# Substitutions in a minibinder against a DUF86 domain-containing protein

The target is a DUF86 domain-containing protein from an Actinomycetota bacterium.

Target sequence: MSWTISELRAELAQGDELMTTAISGGVEAFIANQADQDVVAWRLYRIAEGTCQLASEARGQYPTVAWPELRKLRNRLAHHFRTINPVFIFVYSAMDVPKMRHALRETTAP

Starting binder sequence: MSKEDKLLKLSKEAIALLNKLQDLKQQLKKIAEKGDGPDSEKAYKKIQKQYKEAKDELEDIMKKYLELDDDDE

All structures and binding effects described here, however plausible, are computed rather than measured.

## L21F and K63L

Substituting L21F in the binder's first helix and K63L in its second is computed to be strongly unfavorable. L21 only grazes target M95, as K63 does target E69, and neither replacement keeps a steady contact. Binder L58 gains packing against target M95. These small changes do not explain so large a penalty. The starting design remains the current lead.

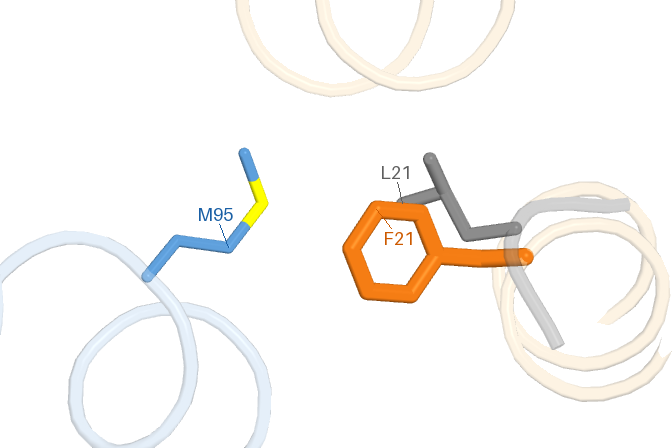
L21F beside target M95, with the old side chain in gray, the new one in orange and the target residue in blue. Here and below, any dashes link polar atoms that lie close in one sampled model; the text counts only contacts that most of the models share.

## L58D and Y65I

The second-helix pair L58D and Y65I is computed to be highly unfavorable. In the current lead, L58 rests on target V91, and Y65 lies against target N85 and F88. The variant cannot be placed on the target with confidence, so its contacts are unknown. Burying a carboxylate beside valine is probably costly, and isoleucine lacks tyrosine's broad aromatic face. Neither substitution is kept.

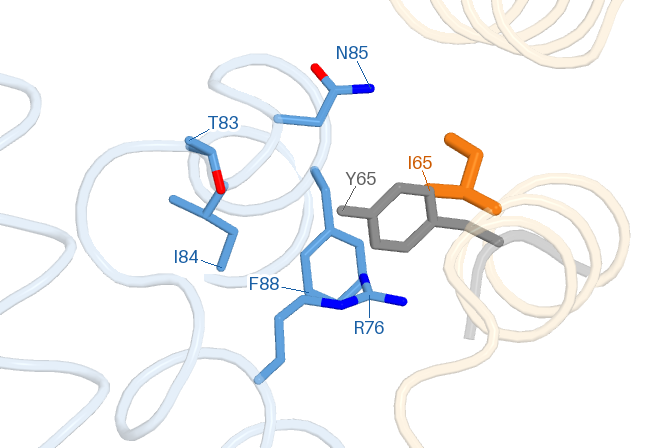
Y65I among target R76, T83, I84, N85 and F88.

## L58N and Y65I

Combining L58N with Y65I is computed to be strongly unfavorable, and the lead is unchanged. Again no reliable bound arrangement emerges. Asparagine is neutral, so a charge beside target V91 cannot account for both results. Its polar amide, the shared loss of the binder's Y65 ring, or both may be responsible.

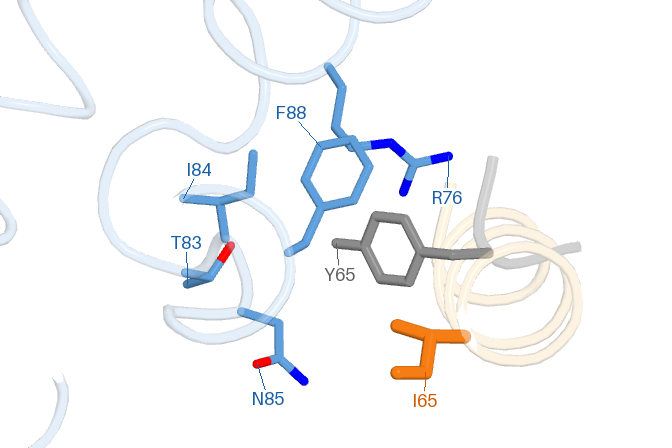
Y65I in this variant, shown with target R76, T83, I84, N85 and F88.

## L7K and E73S

The variant with L7K in the first helix and E73S in the terminal loop is computed to be unfavorable and is set aside. L7 brushes target N85 and F88, and E73 leans on target H80, whereas K7 and S73 hold no steady contacts. Binder I61 also leaves target F88, and binder M62 leaves target Y92. This lost packing may outweigh gains elsewhere, such as a hydrogen bond from binder N19 to target E28.

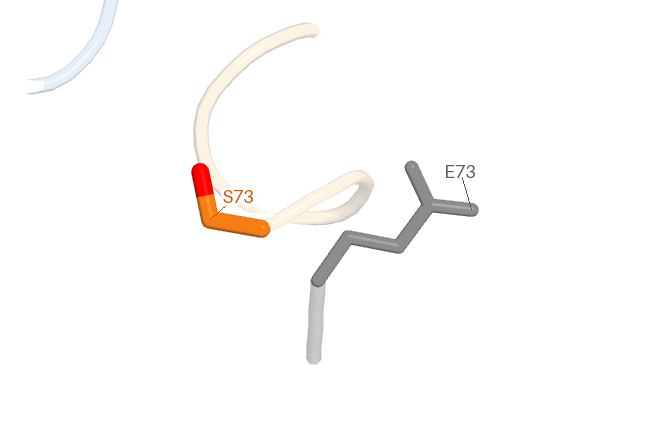
E73S with the old binder laid onto the new pose, and no target residue near enough to draw.

## L18F and L58F

Placing a phenylalanine on each helix, through L18F and L58F, is computed to be very unfavorable. L18 nestles against target V27, F90 and V91, and L58 meets the same V91. The variant gives no trustworthy complex and is dropped. Both sites remain hydrophobic, which suggests a problem of size or shape: one or both rings may crowd this patch.

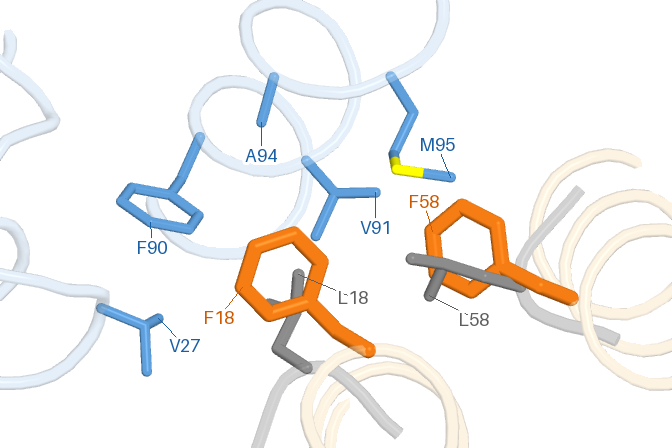
L18F and L58F with target V27, F90, V91, A94 and M95.

## L58T and E59K

The adjacent second-helix substitutions L58T and E59K are computed to be favorable. T58 keeps leucine's contact with target V91 and adds target M95. E59 forms a salt bridge with target K99 but sits near the negative target D96. K59 gives up both interactions and packs against M95, although its own charge now lies near K99.

Elsewhere, binder N19 and Y65 gain hydrogen bonds to target E28 and N85, respectively. Binder I15 reaches target I31, while binder I61 loses target F88. The benefit may come from this broader adjustment, and neither substitution can be credited alone. The variant becomes the current lead.

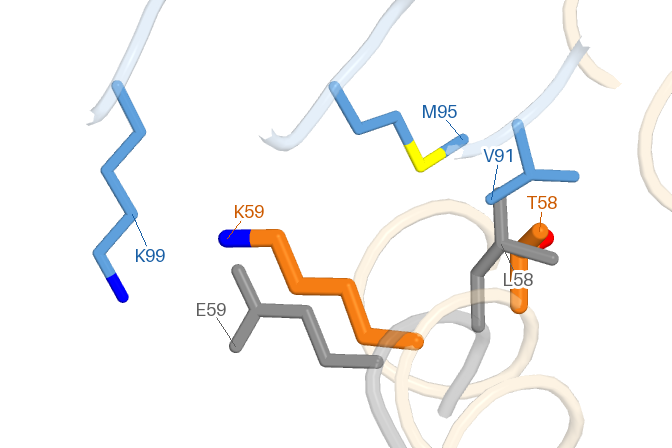
L58T and E59K facing target V91, M95 and K99.

## I15K and L66Q

Adding I15K and L66Q to the current lead is computed to be strongly unfavorable. On the first helix, I15 sits in a hydrophobic cluster of target V27, I31 and V87. On the second, L66 touches target F88 and makes a backbone hydrogen bond to target R76. No dependable complex is predicted, plausibly because polar groups replace nonpolar packing at both sites. Both substitutions are discarded.

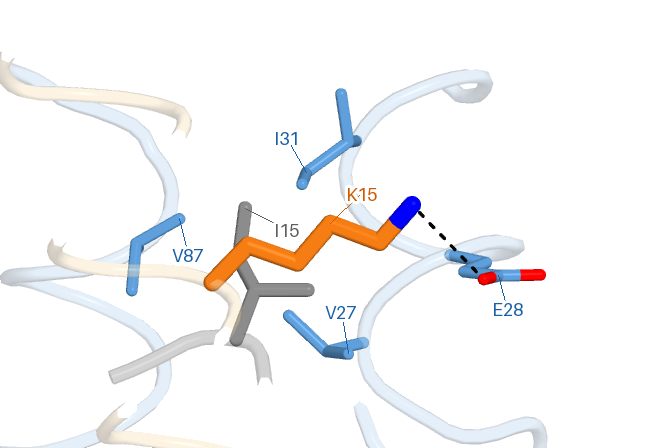
I15K amid target V27, E28, I31 and V87.

## Y65D and E73M

A strongly unfavorable effect is computed for Y65D with E73M, so the current lead stands. D65 still touches target F88, but loses tyrosine's packing and hydrogen bond with target N85. M73 settles against target H80, which E73 only skims, and binder D70 gains a salt bridge to target K72. These peripheral gains apparently cannot offset exchanging an aromatic ring for a short, charged side chain.

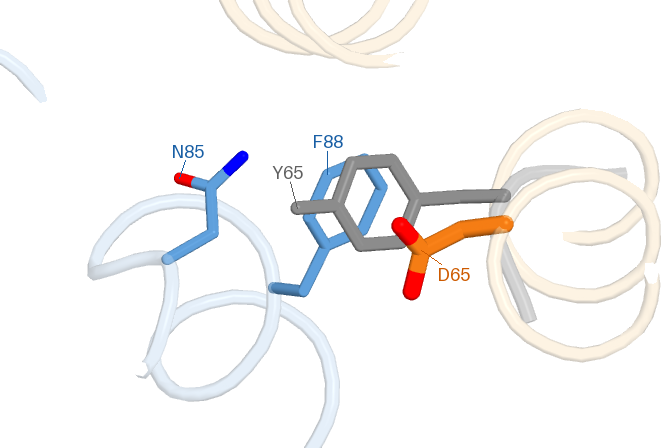
Y65D next to target N85 and F88.

## L66I and D69F

Near the end of the second helix, L66I and D69F are together computed to be unfavorable. I66 contacts target E69, K72 and Y92 in place of leucine's partners, R76 and F88. F69 still lies against target R76 but cannot form aspartate's salt bridge. Binder Y65 also loses its hydrogen bond to target N85. These losses probably outweigh a new salt bridge between binder D70 and target K72. The pair is not carried forward.

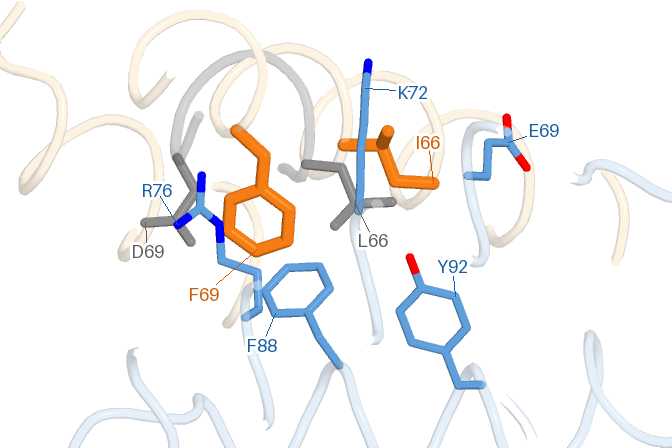
L66I and D69F with target E69, K72, R76, F88 and Y92.

## K55V and D70E

The second-helix substitutions K55V and D70E are computed to be roughly neutral. V55 packs against target M95 as lysine does, suggesting that this contact needs no charge. D70 scarcely reaches target K72 and R76, whereas the longer E70 forms a salt bridge with K72. Such ion pairs often add little when water competes for them, which may apply here. The current lead is retained.

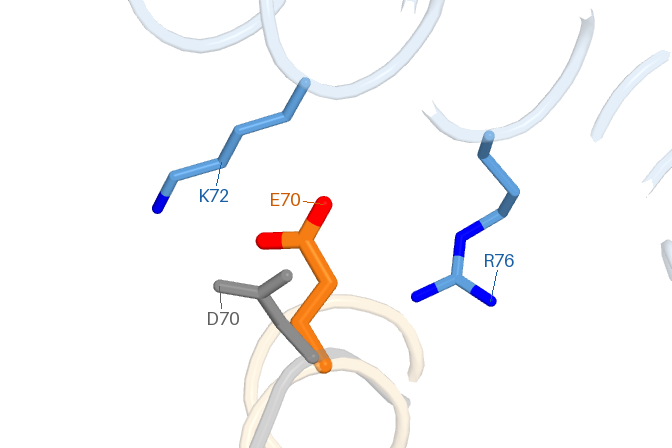
D70E near target K72 and R76.

## S11T, L18G, Y65A and D70N

Together, S11T, L18G, Y65A and D70N are computed to be highly unfavorable, and none is kept. In the current lead, S11 and Y65 both hydrogen-bond to target N85, L18 covers target V27, F90 and V91, and D70 makes only glancing contacts. The variant has no reliable placement. Glycine removes a side chain and tends to destabilize helices, while alanine removes the ring beside target F88. Either could be costly, but the four effects cannot be separated.

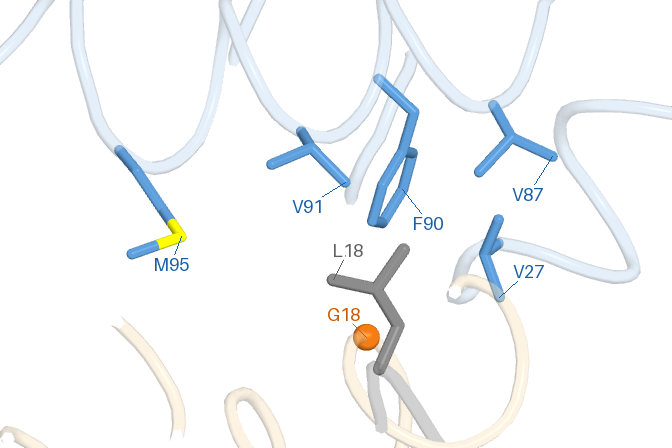
L18G opposite target V27, V87, F90, V91 and M95.

## M62E and L66Y

The variant carrying M62E and L66Y, one turn apart on the second helix, is computed to be favorable. M62 contacts target F88, V91, Y92 and D96. E62 keeps only the F88 packing and brings a negative charge near D96, which looks like a cost.

Y66, however, packs against target R76 as well as F88, where leucine meets R76 through a backbone hydrogen bond. Binder A14 also gains contact with target F88, and binder K59 no longer sits close to target K99. Aromatic rings pack well against arginine, making tyrosine a plausible contributor, although its effect is not isolated. Both substitutions enter the current lead.

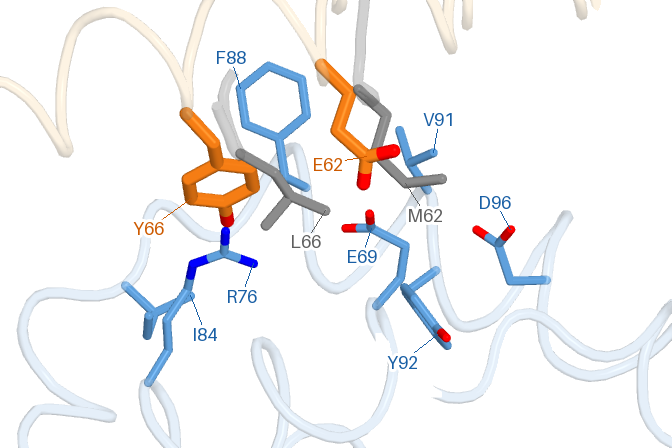
M62E and L66Y with target E69, R76, I84, F88, V91, Y92 and D96.

## S11G and T58N

S11G paired with T58N is computed to be very unfavorable, leaving the lead as it is. The complex can no longer be modelled with confidence. Glycine lacks the hydroxyl with which S11 can bond to target N85. Asparagine lacks threonine's methyl group and would present an amide to the nonpolar target V91 and M95. Either change could contribute.

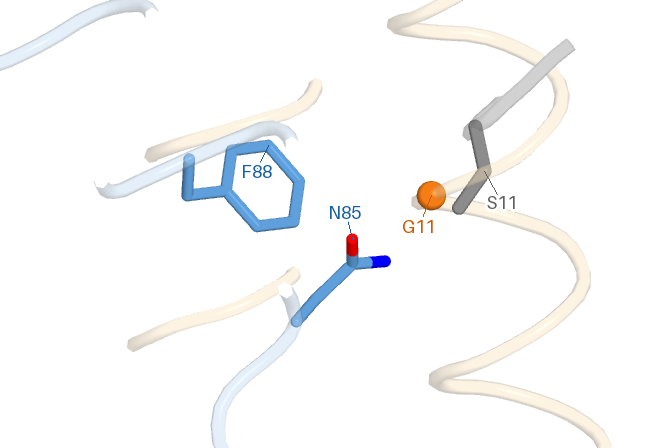
S11G beside target N85 and F88.

## T58L, E62R, Y66L and E73D

The combination of T58L, E62R, Y66L and E73D is computed to be strongly unfavorable. L58 keeps threonine's contacts with target V91 and M95, and binder position 73 has no steady partner before or after. R62 leaves target F88, packs on target V91 and Y92, and forms salt bridges with target E69 and D96. L66 exchanges tyrosine's contacts with target R76 and F88 for E69, K72 and Y92.

Meanwhile, binder K59 loses the salt bridge it makes to target D96 in the current lead, and binder Y65 loses its hydrogen bond to target N85. The new ion pairs thus seem to come at the expense of more useful interactions. The variant is not adopted.

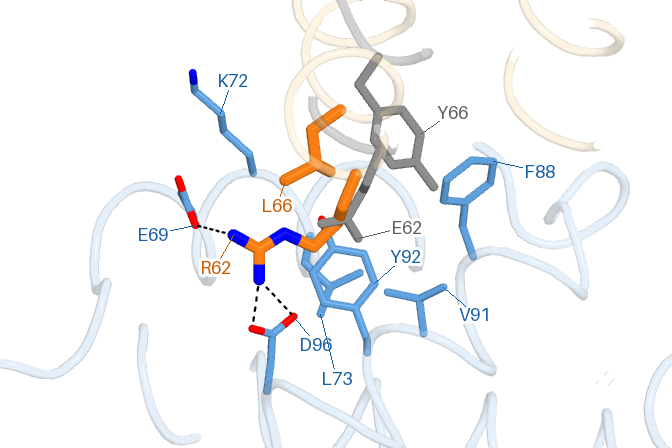
E62R and Y66L among target E69, K72, L73, F88, V91, Y92 and D96.

## L18A, K55M, T58L and K59R

A favorable effect is computed for L18A, K55M, T58L and K59R together. The smaller A18 keeps target V27 and F90 but releases V91. M55 packs on target V91, where lysine meets M95, and L58 keeps V91 while trading M95 for target F88. R59 leaves target M95, preserves the salt bridge to target D96 and adds another to target E69.

Along the first helix, binder A14, L21 and Q22 gain contacts with target V87, M95 and F90, respectively. Alanine may let this helix settle closer, while arginine's broad guanidinium group serves both acids. All four substitutions pass into the current lead, and they share the credit.

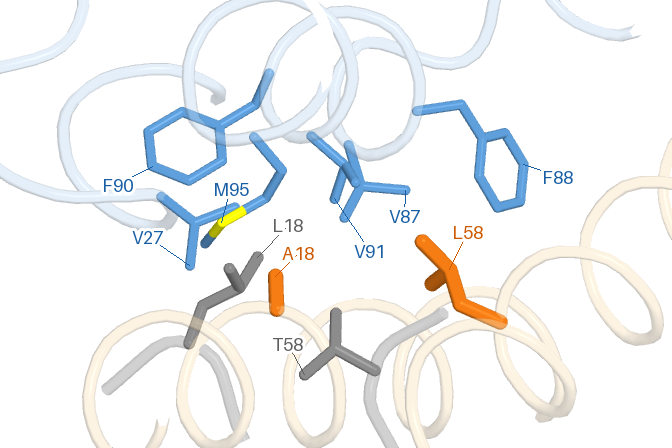
L18A and T58L against target V27, V87, F88, F90, V91 and M95.

## L21I and Y66F

The substitutions L21I and Y66F are computed to be strongly unfavorable and are not kept. I21 retains leucine's contact with target M95. F66 keeps target R76 and F88 and adds I84, but lacks the hydroxyl that, in the current lead, bonds to the backbone of target N85.

Binder A18, Y51 and M55 also lose their packing on target F90, M95 and V91, respectively, although binder E62 gains a hydrogen bond to target Y92. The missing hydroxyl may matter, or the β-branched isoleucine may disturb nearby packing.

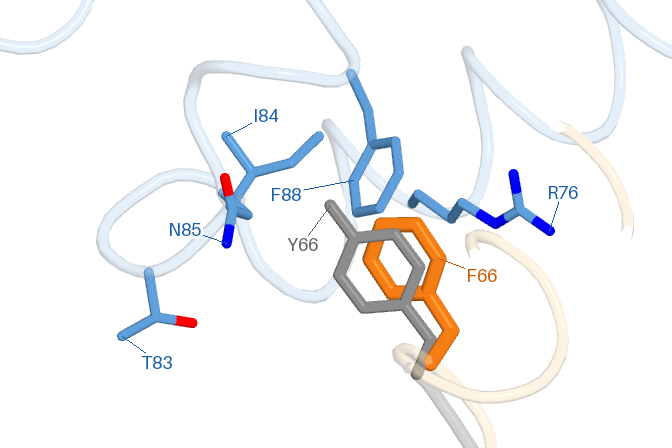
Y66F with target R76, T83, I84, N85 and F88.

## The final design

The best design overall carries L18A, K55M, E59R, M62E and L66Y relative to the start, with position 58 restored to leucine. It is computed to be far more favorable than the starting design, and its interface is predicted with confidence.

Final binder sequence: MSKEDKLLKLSKEAIALANKLQDLKQQLKKIAEKGDGPDSEKAYKKIQKQYKEAMDELRDIEKKYYELDDDDE

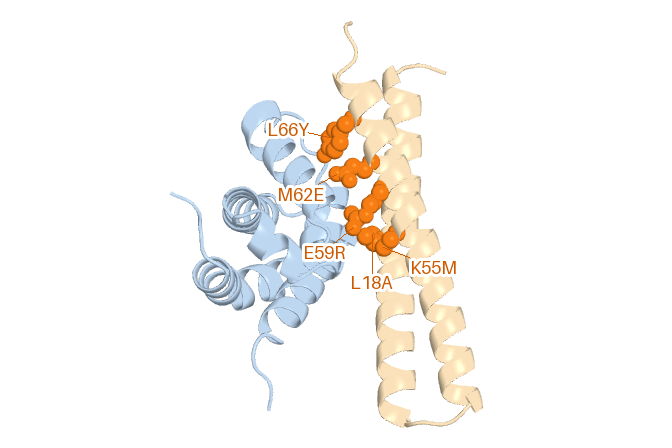
The final complex, with the target in pale blue, the binder in pale orange and side chains that differ from the start as orange spheres.

## What this target wants from a binder

The predictions favor two helices that cover the hydrophobic target residues V27, I31, V87, F88, F90, V91 and M95. On the binder's first helix, this calls for aliphatic I15 and L21 alongside the small A14 and A18. On the second, Y51, M55, L58 and I61 supply nonpolar packing. Binder position 18 accommodates leucine or alanine, and position 58 leucine or threonine.

Polar contacts surround this core. Binder S11 and Y65 hydrogen-bond to target N85 and binder Y66 to its backbone, while both tyrosine rings pack on target F88. Binder N19 bonds to target E28, R59 pairs with target E69 and D96, and D70 pairs with target R76.

Because every variant combines substitutions, the cautions are inferences. The predictions disfavor variants with a charge at binder position 15, glycine at 11 or 18, phenylalanine at 18 and 58, or aspartate or asparagine at 58, as well as those replacing L21, Y65 or Y66. They favor preserving the hydrophobic fit and the hydrogen bonds around target N85 over adding salt bridges at their expense.